# Substitutions in a nanobody against a DUF3467 domain-containing protein

The target was a DUF3467 domain-containing protein from Myxococcia.

Target sequence, possibly a single domain of the protein: MADQPPQQPPAPPKGPPKLQIKLDEPIAQGVYTNMVLIHSNDSEFMLDFCFVQPHQPLASVRARVITSPRHIKRFQRILTQQLERWEEVHGEIGPLTPGEAEGAYH

Starting nanobody, numbered sequentially along the chain: EVQLQESGGGLVQAGGSLRLSCAASGSIGDYQVLGWYRQAPGKQREVVAVIFGGVFINYVDSVKGRFTISRDNAKNTVYLQMNSLKPEDTAVYYCNVLIPGYKYRDEWGKGTLVTVSS

Structure prediction before any mutation:
Amino acid sequence: MADQPPQQPPAPPKGPPKLQIKLDEPIAQGVYTNMVLIHSNDSEFMLDFCFVQPHQPLASVRARVITSPRHIKRFQRILTQQLERWEEVHGEIGPLTPGEAEGAYH
Amino acid sequence: EVQLQESGGGLVQAGGSLRLSCAASGSIGDYQVLGWYRQAPGKQREVVAVIFGGVFINYVDSVKGRFTISRDNAKNTVYLQMNSLKPEDTAVYYCNVLIPGYKYRDEWGKGTLVTVSS
């Protein structure tokens, strides 16, 4: 009587497939923006990523992202953490005093 | 919804200065795009100066170096300091706030007249 374990292929994977990130080429090229406008209502946050022309009082919305209040709160936390790590490696981004005072950032 | 009221217009000689103010109802800190526009007699309304998100401040070429836009969030006020005024600056000046949403919407003040005599 042979006691060898059988040389069967492993059982096929029965668990759910692992989640993967799919990034299609039209999205992968991205868009450049230099400002964000944020609007919300009871149900959603809307983020309009804009490009402000350097020499003209003109801006265009390059991407509109809509998400929930719960997800925007998670985004805020992740962004803060990633920015802090970036500054640990590259040095502090200088204090950006808001330009609300007359002419401070021309 | 925001209500805007301009003040500070008037008659001034060429080379003079005026400071326009725009009082806003509610908090202007909630509004990220604010500006001044003007409309001369018989002409279309044109942009003069815009504050974008508190980071960018941009002017139409004809006023660069002469006009300065600013805001004071604590006073809920937007300003336009106008120096070295010229007769071609004669217009009704309007304060503006851009309201984001599914479609963007402008909110306008009632305007204040600036007349620059030669």

All structures and effects described here were predicted by computation, and none was measured in an experiment.

Trial 1. V33T+F52N+G54T ranked far lower than the starting design, which remained the working design. In the starting model, the binder's Phe52 in CDR2 lay against the target's Met35, Val52, Pro57, Leu58 and Ala59. The binder's Val33 in CDR1 rested on target Leu37, while its Gly54 had no consistent partner. The variant could not be placed on the target with confidence. Trading a broad nonpolar ring for a small polar amide was a plausible cause, although the three substitutions could not be separated.

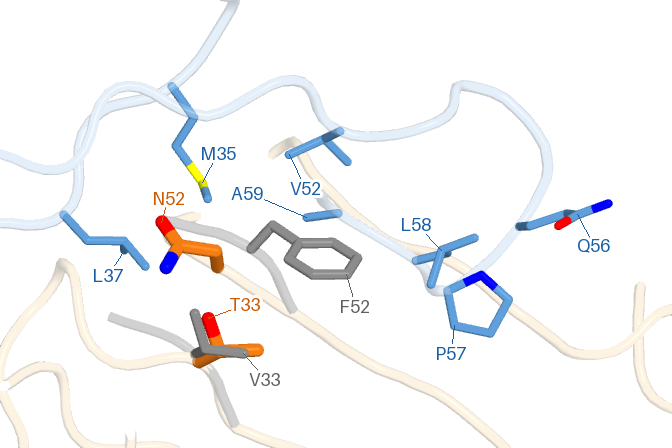
F52N and V33T overlaid on the earlier pose near target Met35, Leu37, Val52 and Pro57, with old side chains gray, new ones orange and target residues blue. Here and below, any dashes link polar atoms that lie close in one sampled model; the text counts only contacts that most of the models share.

Trial 2. F56Y ranked lower than the working design. The binder's Phe56, in CDR2, had sat against target Asn34, Met35 and Val52, and the tyrosine variant gave no reliable pose. Tyrosine differs only by a hydroxyl, so this partly nonpolar site may have lacked either the room or a hydrogen-bonding partner for that group.

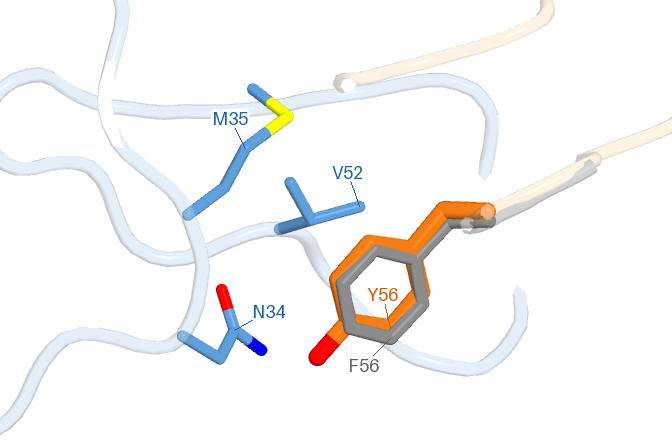
F56Y overlaid on the earlier pose, beside target Asn34, Met35 and Val52.

Trial 3. With F52N+G101S, the design ranked lower. The binder again gave up the Phe52 ring, and it also changed Gly101 in CDR3, whose backbone had hydrogen-bonded to target Arg64. Serine can make the same backbone bond but allows fewer loop conformations. The pose was too uncertain to show what happened, though suspicion fell on F52N, which this variant shared with trial 1.

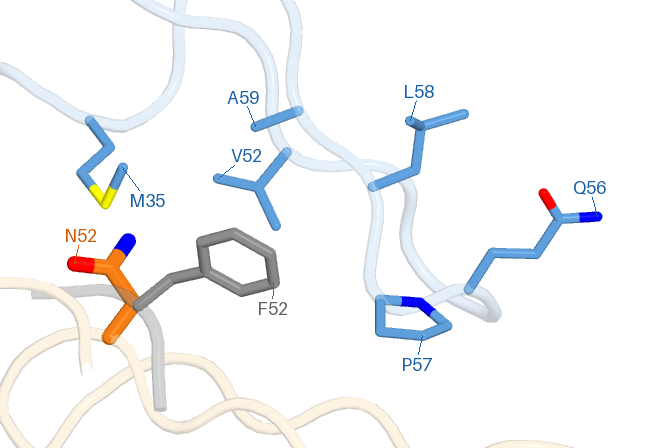
F52N overlaid on the earlier pose, near target Met35, Val52, Pro57, Leu58 and Ala59.

Trial 4. V55G+N58R ranked higher and became the working design. In CDR2, the binder's Asn58 had touched target Pro57 and hydrogen-bonded to the backbone of target Gln53 and Gln56. Arg58 lay along target Val52, Pro54, Gln56 and Pro57 and bonded to the backbone of Gln53 and Pro54. Arginine seemed suited to this loop because its long stem can cover nonpolar surface while its tip donates hydrogen bonds to carbonyls. The binder's Val55 had made no consistent contact, and Gly55 only grazed target Glu100. In CDR3, Pro100 gained contact with target Leu37, and Tyr102 with target Met46. This trial alone could not divide the credit between the substitutions.

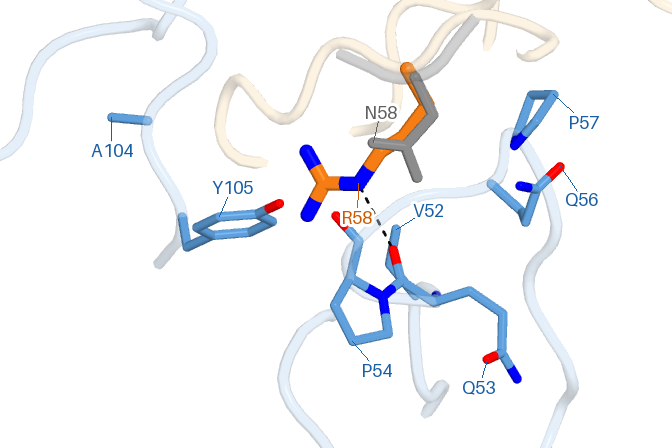
N58R beside target Val52, Gln53, Pro54, Gln56 and Pro57.

Trial 5. Q32N left the ranking about the same and was not kept. The binder's Gln32, in CDR1, had rested on target Leu37 and hydrogen-bonded to the backbone of target Ile38. The shorter asparagine only brushed target Leu37 and Tyr105, and the binder's Pro100 also lost its contact with Leu37. Since these losses had no clear cost, the Gln32 contacts appeared dispensable in this design.

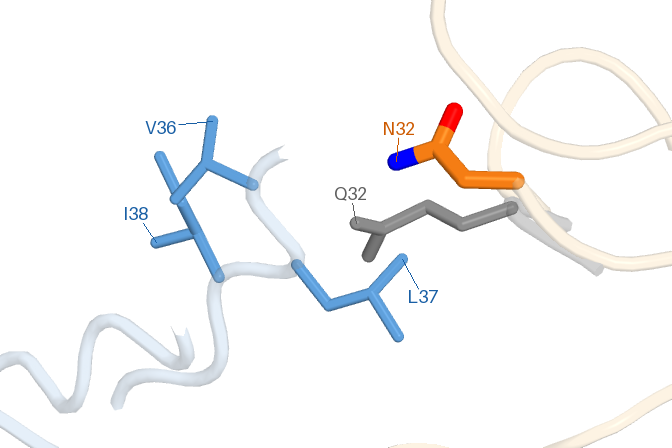
Q32N next to target Val36, Leu37 and Ile38.

Trial 6. G53S+R58I ranked far lower. The binder's Ser53, in CDR2, skimmed target Met35 much as glycine had. Its Ile58 kept only the contact with target Val52, having neither the reach of arginine nor side-chain donors for the loop backbone. The nanobody shifted, and although its Phe56 gained contact with target Met35, its Phe52 came away from target Pro57, Leu58 and Ala59. The contacts pointed to R58I as the larger problem, without ruling out a cost from serine.

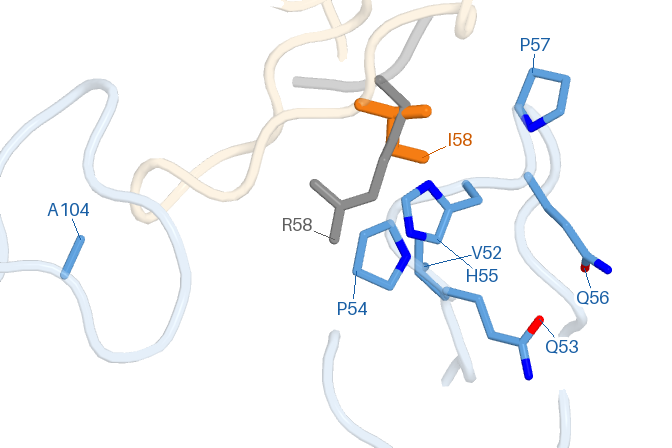
R58I beside target Val52, Gln53, Pro54, Gln56 and Pro57.

Trial 7. F56I ranked higher and was carried into the working design. The binder's Phe56 had been lying against target Asn34 and Val52, whereas Ile56 met Met35 and Val52. Elsewhere, the binder's Tyr102 lost contact with target Met46. Taken with the tyrosine result, this suggested that the site preferred a compact, nonpolar side chain and had no need of an aromatic ring.

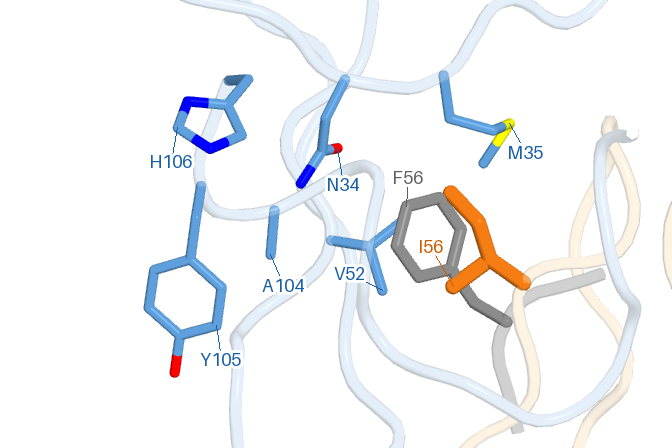
F56I near target Asn34, Met35 and Val52.

Trial 8. R58N, a return to the starting residue, ranked far lower. The binder's Asn58 still hydrogen-bonded to the target backbone, at Gln53 and Gln56, and touched Gln56 and Pro57, but it did not reach Val52 or Pro54. The binder's Phe52 also lost target Leu58, and its Ile56 lost target Val52. This single substitution isolated the value of arginine: backbone bonds alone seemed insufficient, and the longer side chain probably helped to seat its CDR2 neighbours.

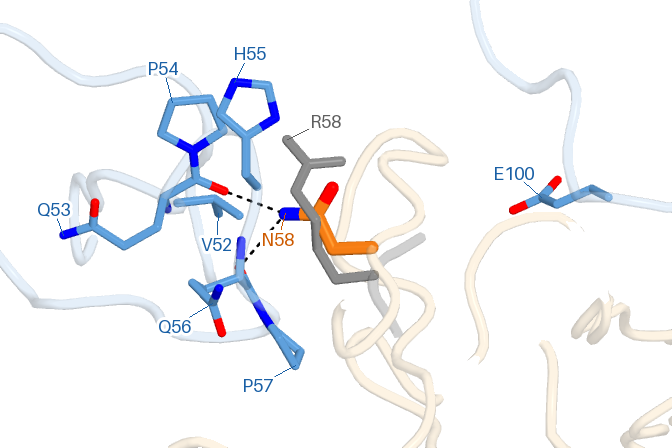
R58N alongside target Val52, Gln53, Pro54, Gln56 and Pro57.

Trial 9. F52M placed lower in the ranking than the working design. The binder's Met52 kept the contacts with target Met35 and Val52 but lost those with Pro57, Leu58 and Ala59. Methionine is nonpolar too, so the position apparently needed shape as well as hydrophobicity. A narrow, flexible chain did not span the patch as the flat ring had.

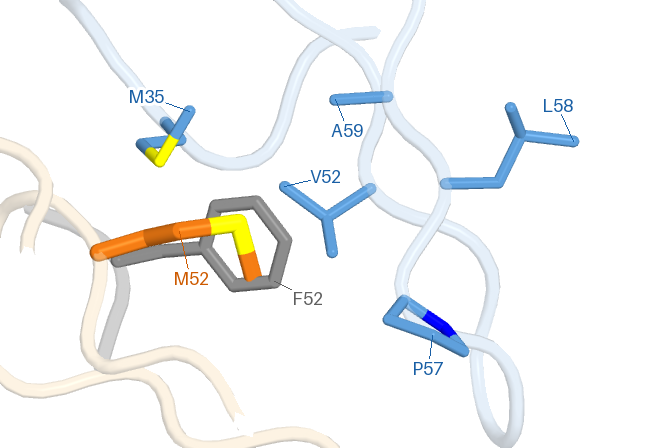
F52M with target Met35, Val52, Pro57, Leu58 and Ala59.

Trial 10. F52G+G53I+Y104L ranked far lower. It removed the binder's Phe52 side chain and put a bulky residue at position 53, where glycine had just reached target Met35 and Leu37. It also replaced Tyr104 in CDR3, which had lain against target Leu37 and Asp48 and hydrogen-bonded to Asp48, a bond that the leucine side chain cannot make. No dependable pose emerged, and any of these changes could have contributed.

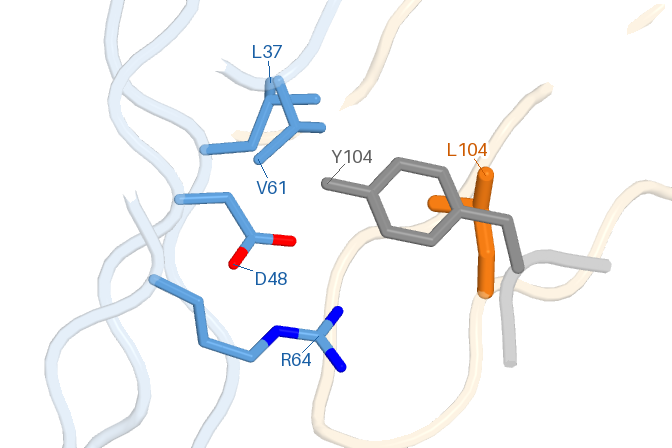
Y104L overlaid on the earlier pose, near target Leu37, Asp48, Val61 and Arg64.

Trial 11. For R58Y+Y59K, the ranking was far lower. The binder's Tyr59, in CDR2, had made only glancing contact with target His55 and Pro57, whereas Arg58 had engaged that loop extensively. The variant's placement was uncertain. A rigid tyrosine at 58 probably could not follow the loop as arginine did, but the lysine may also have mattered.

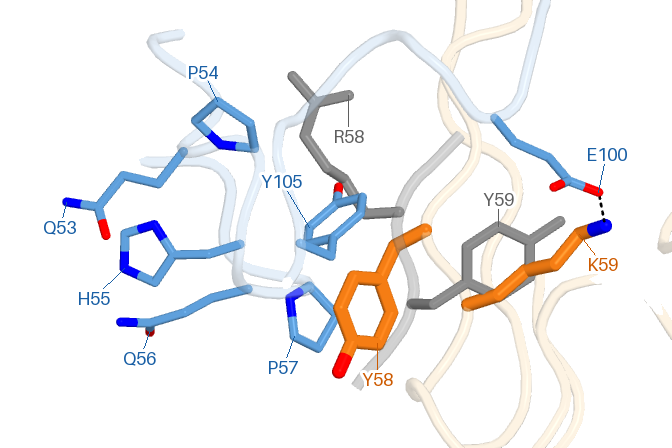
R58Y and Y59K near target Gln53, Pro54, His55, Gln56 and Pro57.

Trial 12. R58L on its own ranked far lower, and its model left the pose unresolved. Leucine at binder position 58 offered nonpolar surface but no side-chain hydrogen bonds to the backbone of target Gln53 and Pro54. As asparagine had offered those kinds of bonds without the length, the position appeared to need both reach and a polar tip.

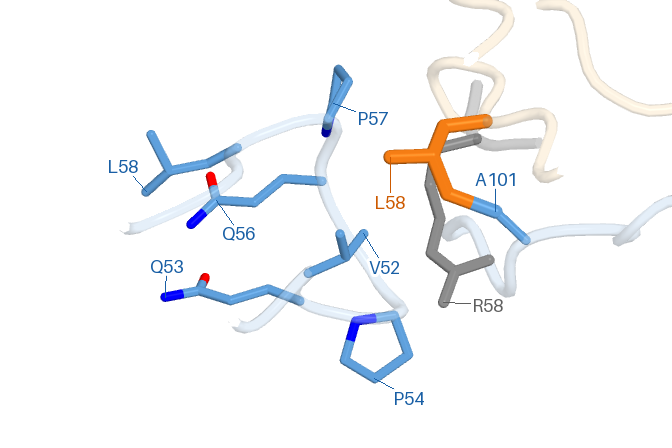
R58L beside target Val52, Gln53, Pro54, Gln56 and Pro57.

Trial 13. Y31N+Q32N+G53A ranked higher, and all three substitutions entered the working design. In CDR1, the binder's Tyr31 had lacked a consistent partner, but Asn31 lay against target Ile38 and hydrogen-bonded to its backbone. It thus took over the role of binder Gln32, whose replacement only brushed target Leu37. The binder's Ala53 rested on target Met35 and Leu37, which glycine had scarcely reached. The binder's Pro100 gained target Ile38 but lost a backbone bond to His39, its Tyr102 regained Met46, and its Ile56 lost Met35. Q32N alone had been neutral earlier, so Asn31 and the added methyl of Ala53 were the likelier sources of the gain, though neither was isolated.

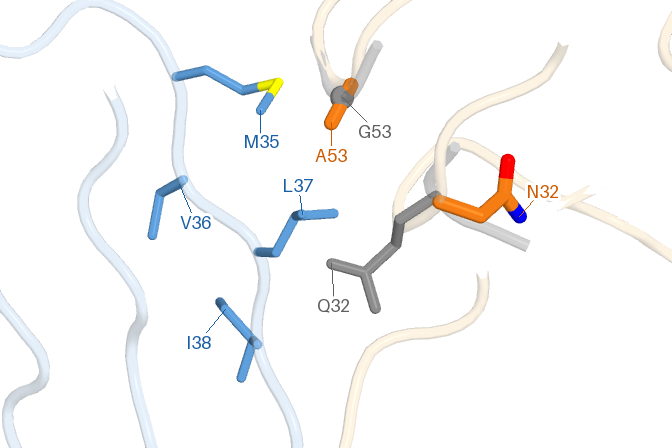
G53A and Q32N beside target Met35, Val36, Leu37 and Ile38.

Trial 14. G55V+R58N, which restored two starting residues, ranked far lower. The binder's Gly55 had only skirted target Pro98, Gly99 and Glu100, while Arg58 had held the loop around target Pro54. The variant had no trustworthy pose. R58N had already caused a large drop by itself, so it could have accounted for this one, leaving the effect of valine unknown.

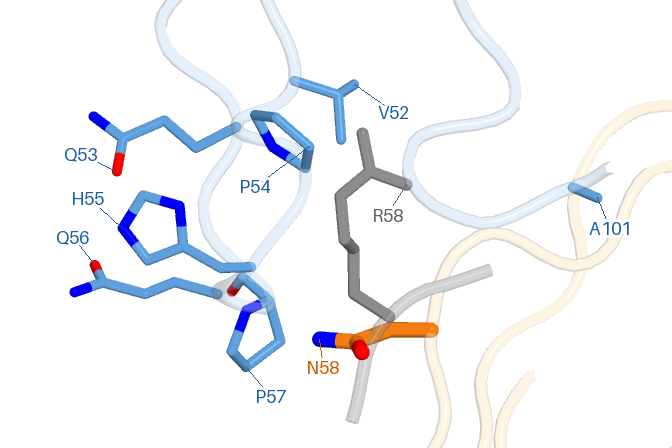
R58N near target Val52, Gln53, Pro54, Gln56 and Pro57.

Trial 15. Y104W ranked lower. The binder's Trp104 kept the tyrosine's contacts with target Leu37 and Asp48, including a hydrogen bond to Asp48, and also reached Cys50 and Val61. The contacts did not explain the drop. The larger ring may have fitted less comfortably, and touching more of the target was evidently no guarantee of a better design.

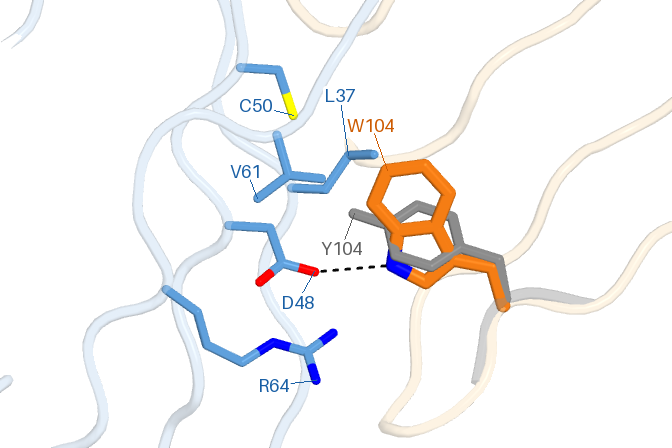
Y104W among target Leu37, Asp48, Cys50, Val61 and Arg64.

Trial 16. Y102D+Y104R sent the design far lower in the ranking. The binder's Tyr102 had rested on target Met46 and bonded through its backbone to target Arg64, but Asp102 only grazed His39, Met46 and Arg64. Its Arg104 found no stable partner. The binder's Ala53 also lost target Leu37, and its Pro100 lost Ile38. The new charges might have paired with target Arg64 and Asp48, yet no salt bridge appeared, which suggested that this surface was better served by rings covering its nonpolar residues.

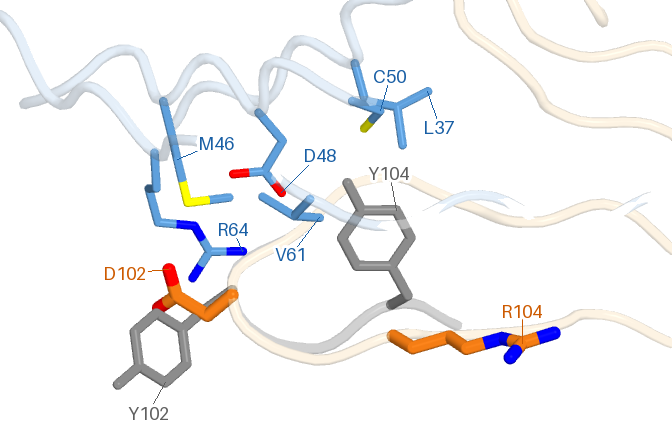
Y102D and Y104R near target Leu37, Met46, Asp48 and Arg64.

Trial 17. N31L+F52L+P100L ranked far lower. The binder's Leu31 lost the hold that asparagine had on target Ile38, its Leu52 reached only Met35, and its Leu100 touched Leu37 and His39 in place of Leu37 and Ile38. The pose moved. Binder Asn32 picked up target Leu37 and the Ile38 backbone bond, and framework Val47 met target Tyr105. However, binder Val50, Ala53 and Ile56 lost target Pro57, Leu37 and Val52, respectively. A loosened CDR2 plausibly explained much of the drop, though no single substitution could be blamed.

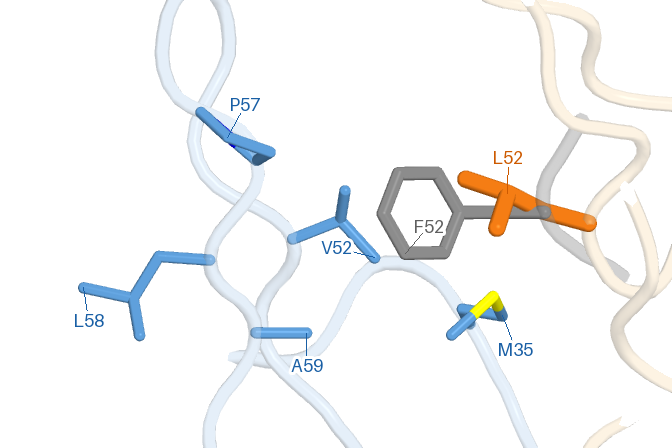
F52L with target Met35, Val52, Pro57, Leu58 and Ala59.

Trial 18. F52E ranked far lower and could not be confidently positioned on the target. It put a negative charge where the binder's Phe52 had covered target Met35, Val52, Pro57, Leu58 and Ala59. Burying a carboxylate against such nonpolar residues would be costly, which probably explained the larger drop than with methionine.

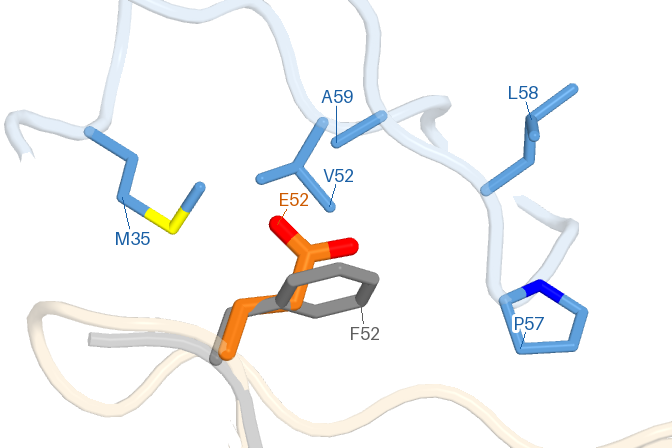
F52E overlaid on the earlier pose, near target Met35, Val52, Pro57, Leu58 and Ala59.

The best design overall was the working design from trial 13, carrying Y31N+Q32N+G53A+V55G+F56I+N58R. It ranked far higher than the start, and its predicted interface was moderately confident.

Final sequence: EVQLQESGGGLVQAGGSLRLSCAASGSIGDNNVLGWYRQAPGKQREVVAVIFAGGIIRYVDSVKGRFTISRDNAKNTVYLQMNSLKPEDTAVYYCNVLIPGYKYRDEWGKGTLVTVSS

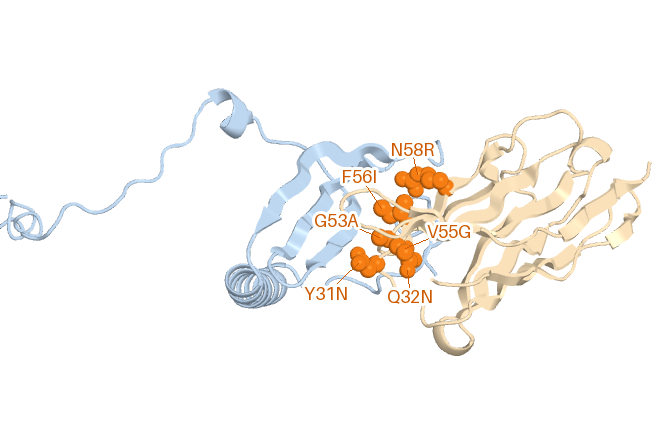
The whole final complex, with the target pale blue, the binder pale orange and the side chains that differ from the start as orange spheres.

The predictions favored a binder anchored through CDR2. Position 52 was best as phenylalanine, spanning the nonpolar patch of target Met35, Val52, Pro57, Leu58 and Ala59. Position 58 was best as arginine, lying along the adjoining target loop and bonding to the backbone of Gln53 and Pro54. A compact nonpolar isoleucine suited position 56, which in the final model met target Asn34 and Val52. Binder Val47 and Val50 added contact with target Pro57, and framework Lys64 bonded to the backbone of target His55, though none of these was varied.

Along the target's strands, the predictions favored keeping binder Tyr104 against Leu37 and Asp48, with support from Tyr102 on Met46, Pro100 on Leu37 and Ile38, and backbone bonds from Gly101 and Tyr102 to Arg64. A small alanine at binder position 53 and an asparagine at 31, bonding to the target's Ile38 backbone, also fitted, but were tested only as part of a group. The changes to avoid were smaller, more flexible or polar residues at 52, short or purely nonpolar ones at 58, tyrosine at 56, tryptophan at 104, and charged replacements for the two CDR3 tyrosines together.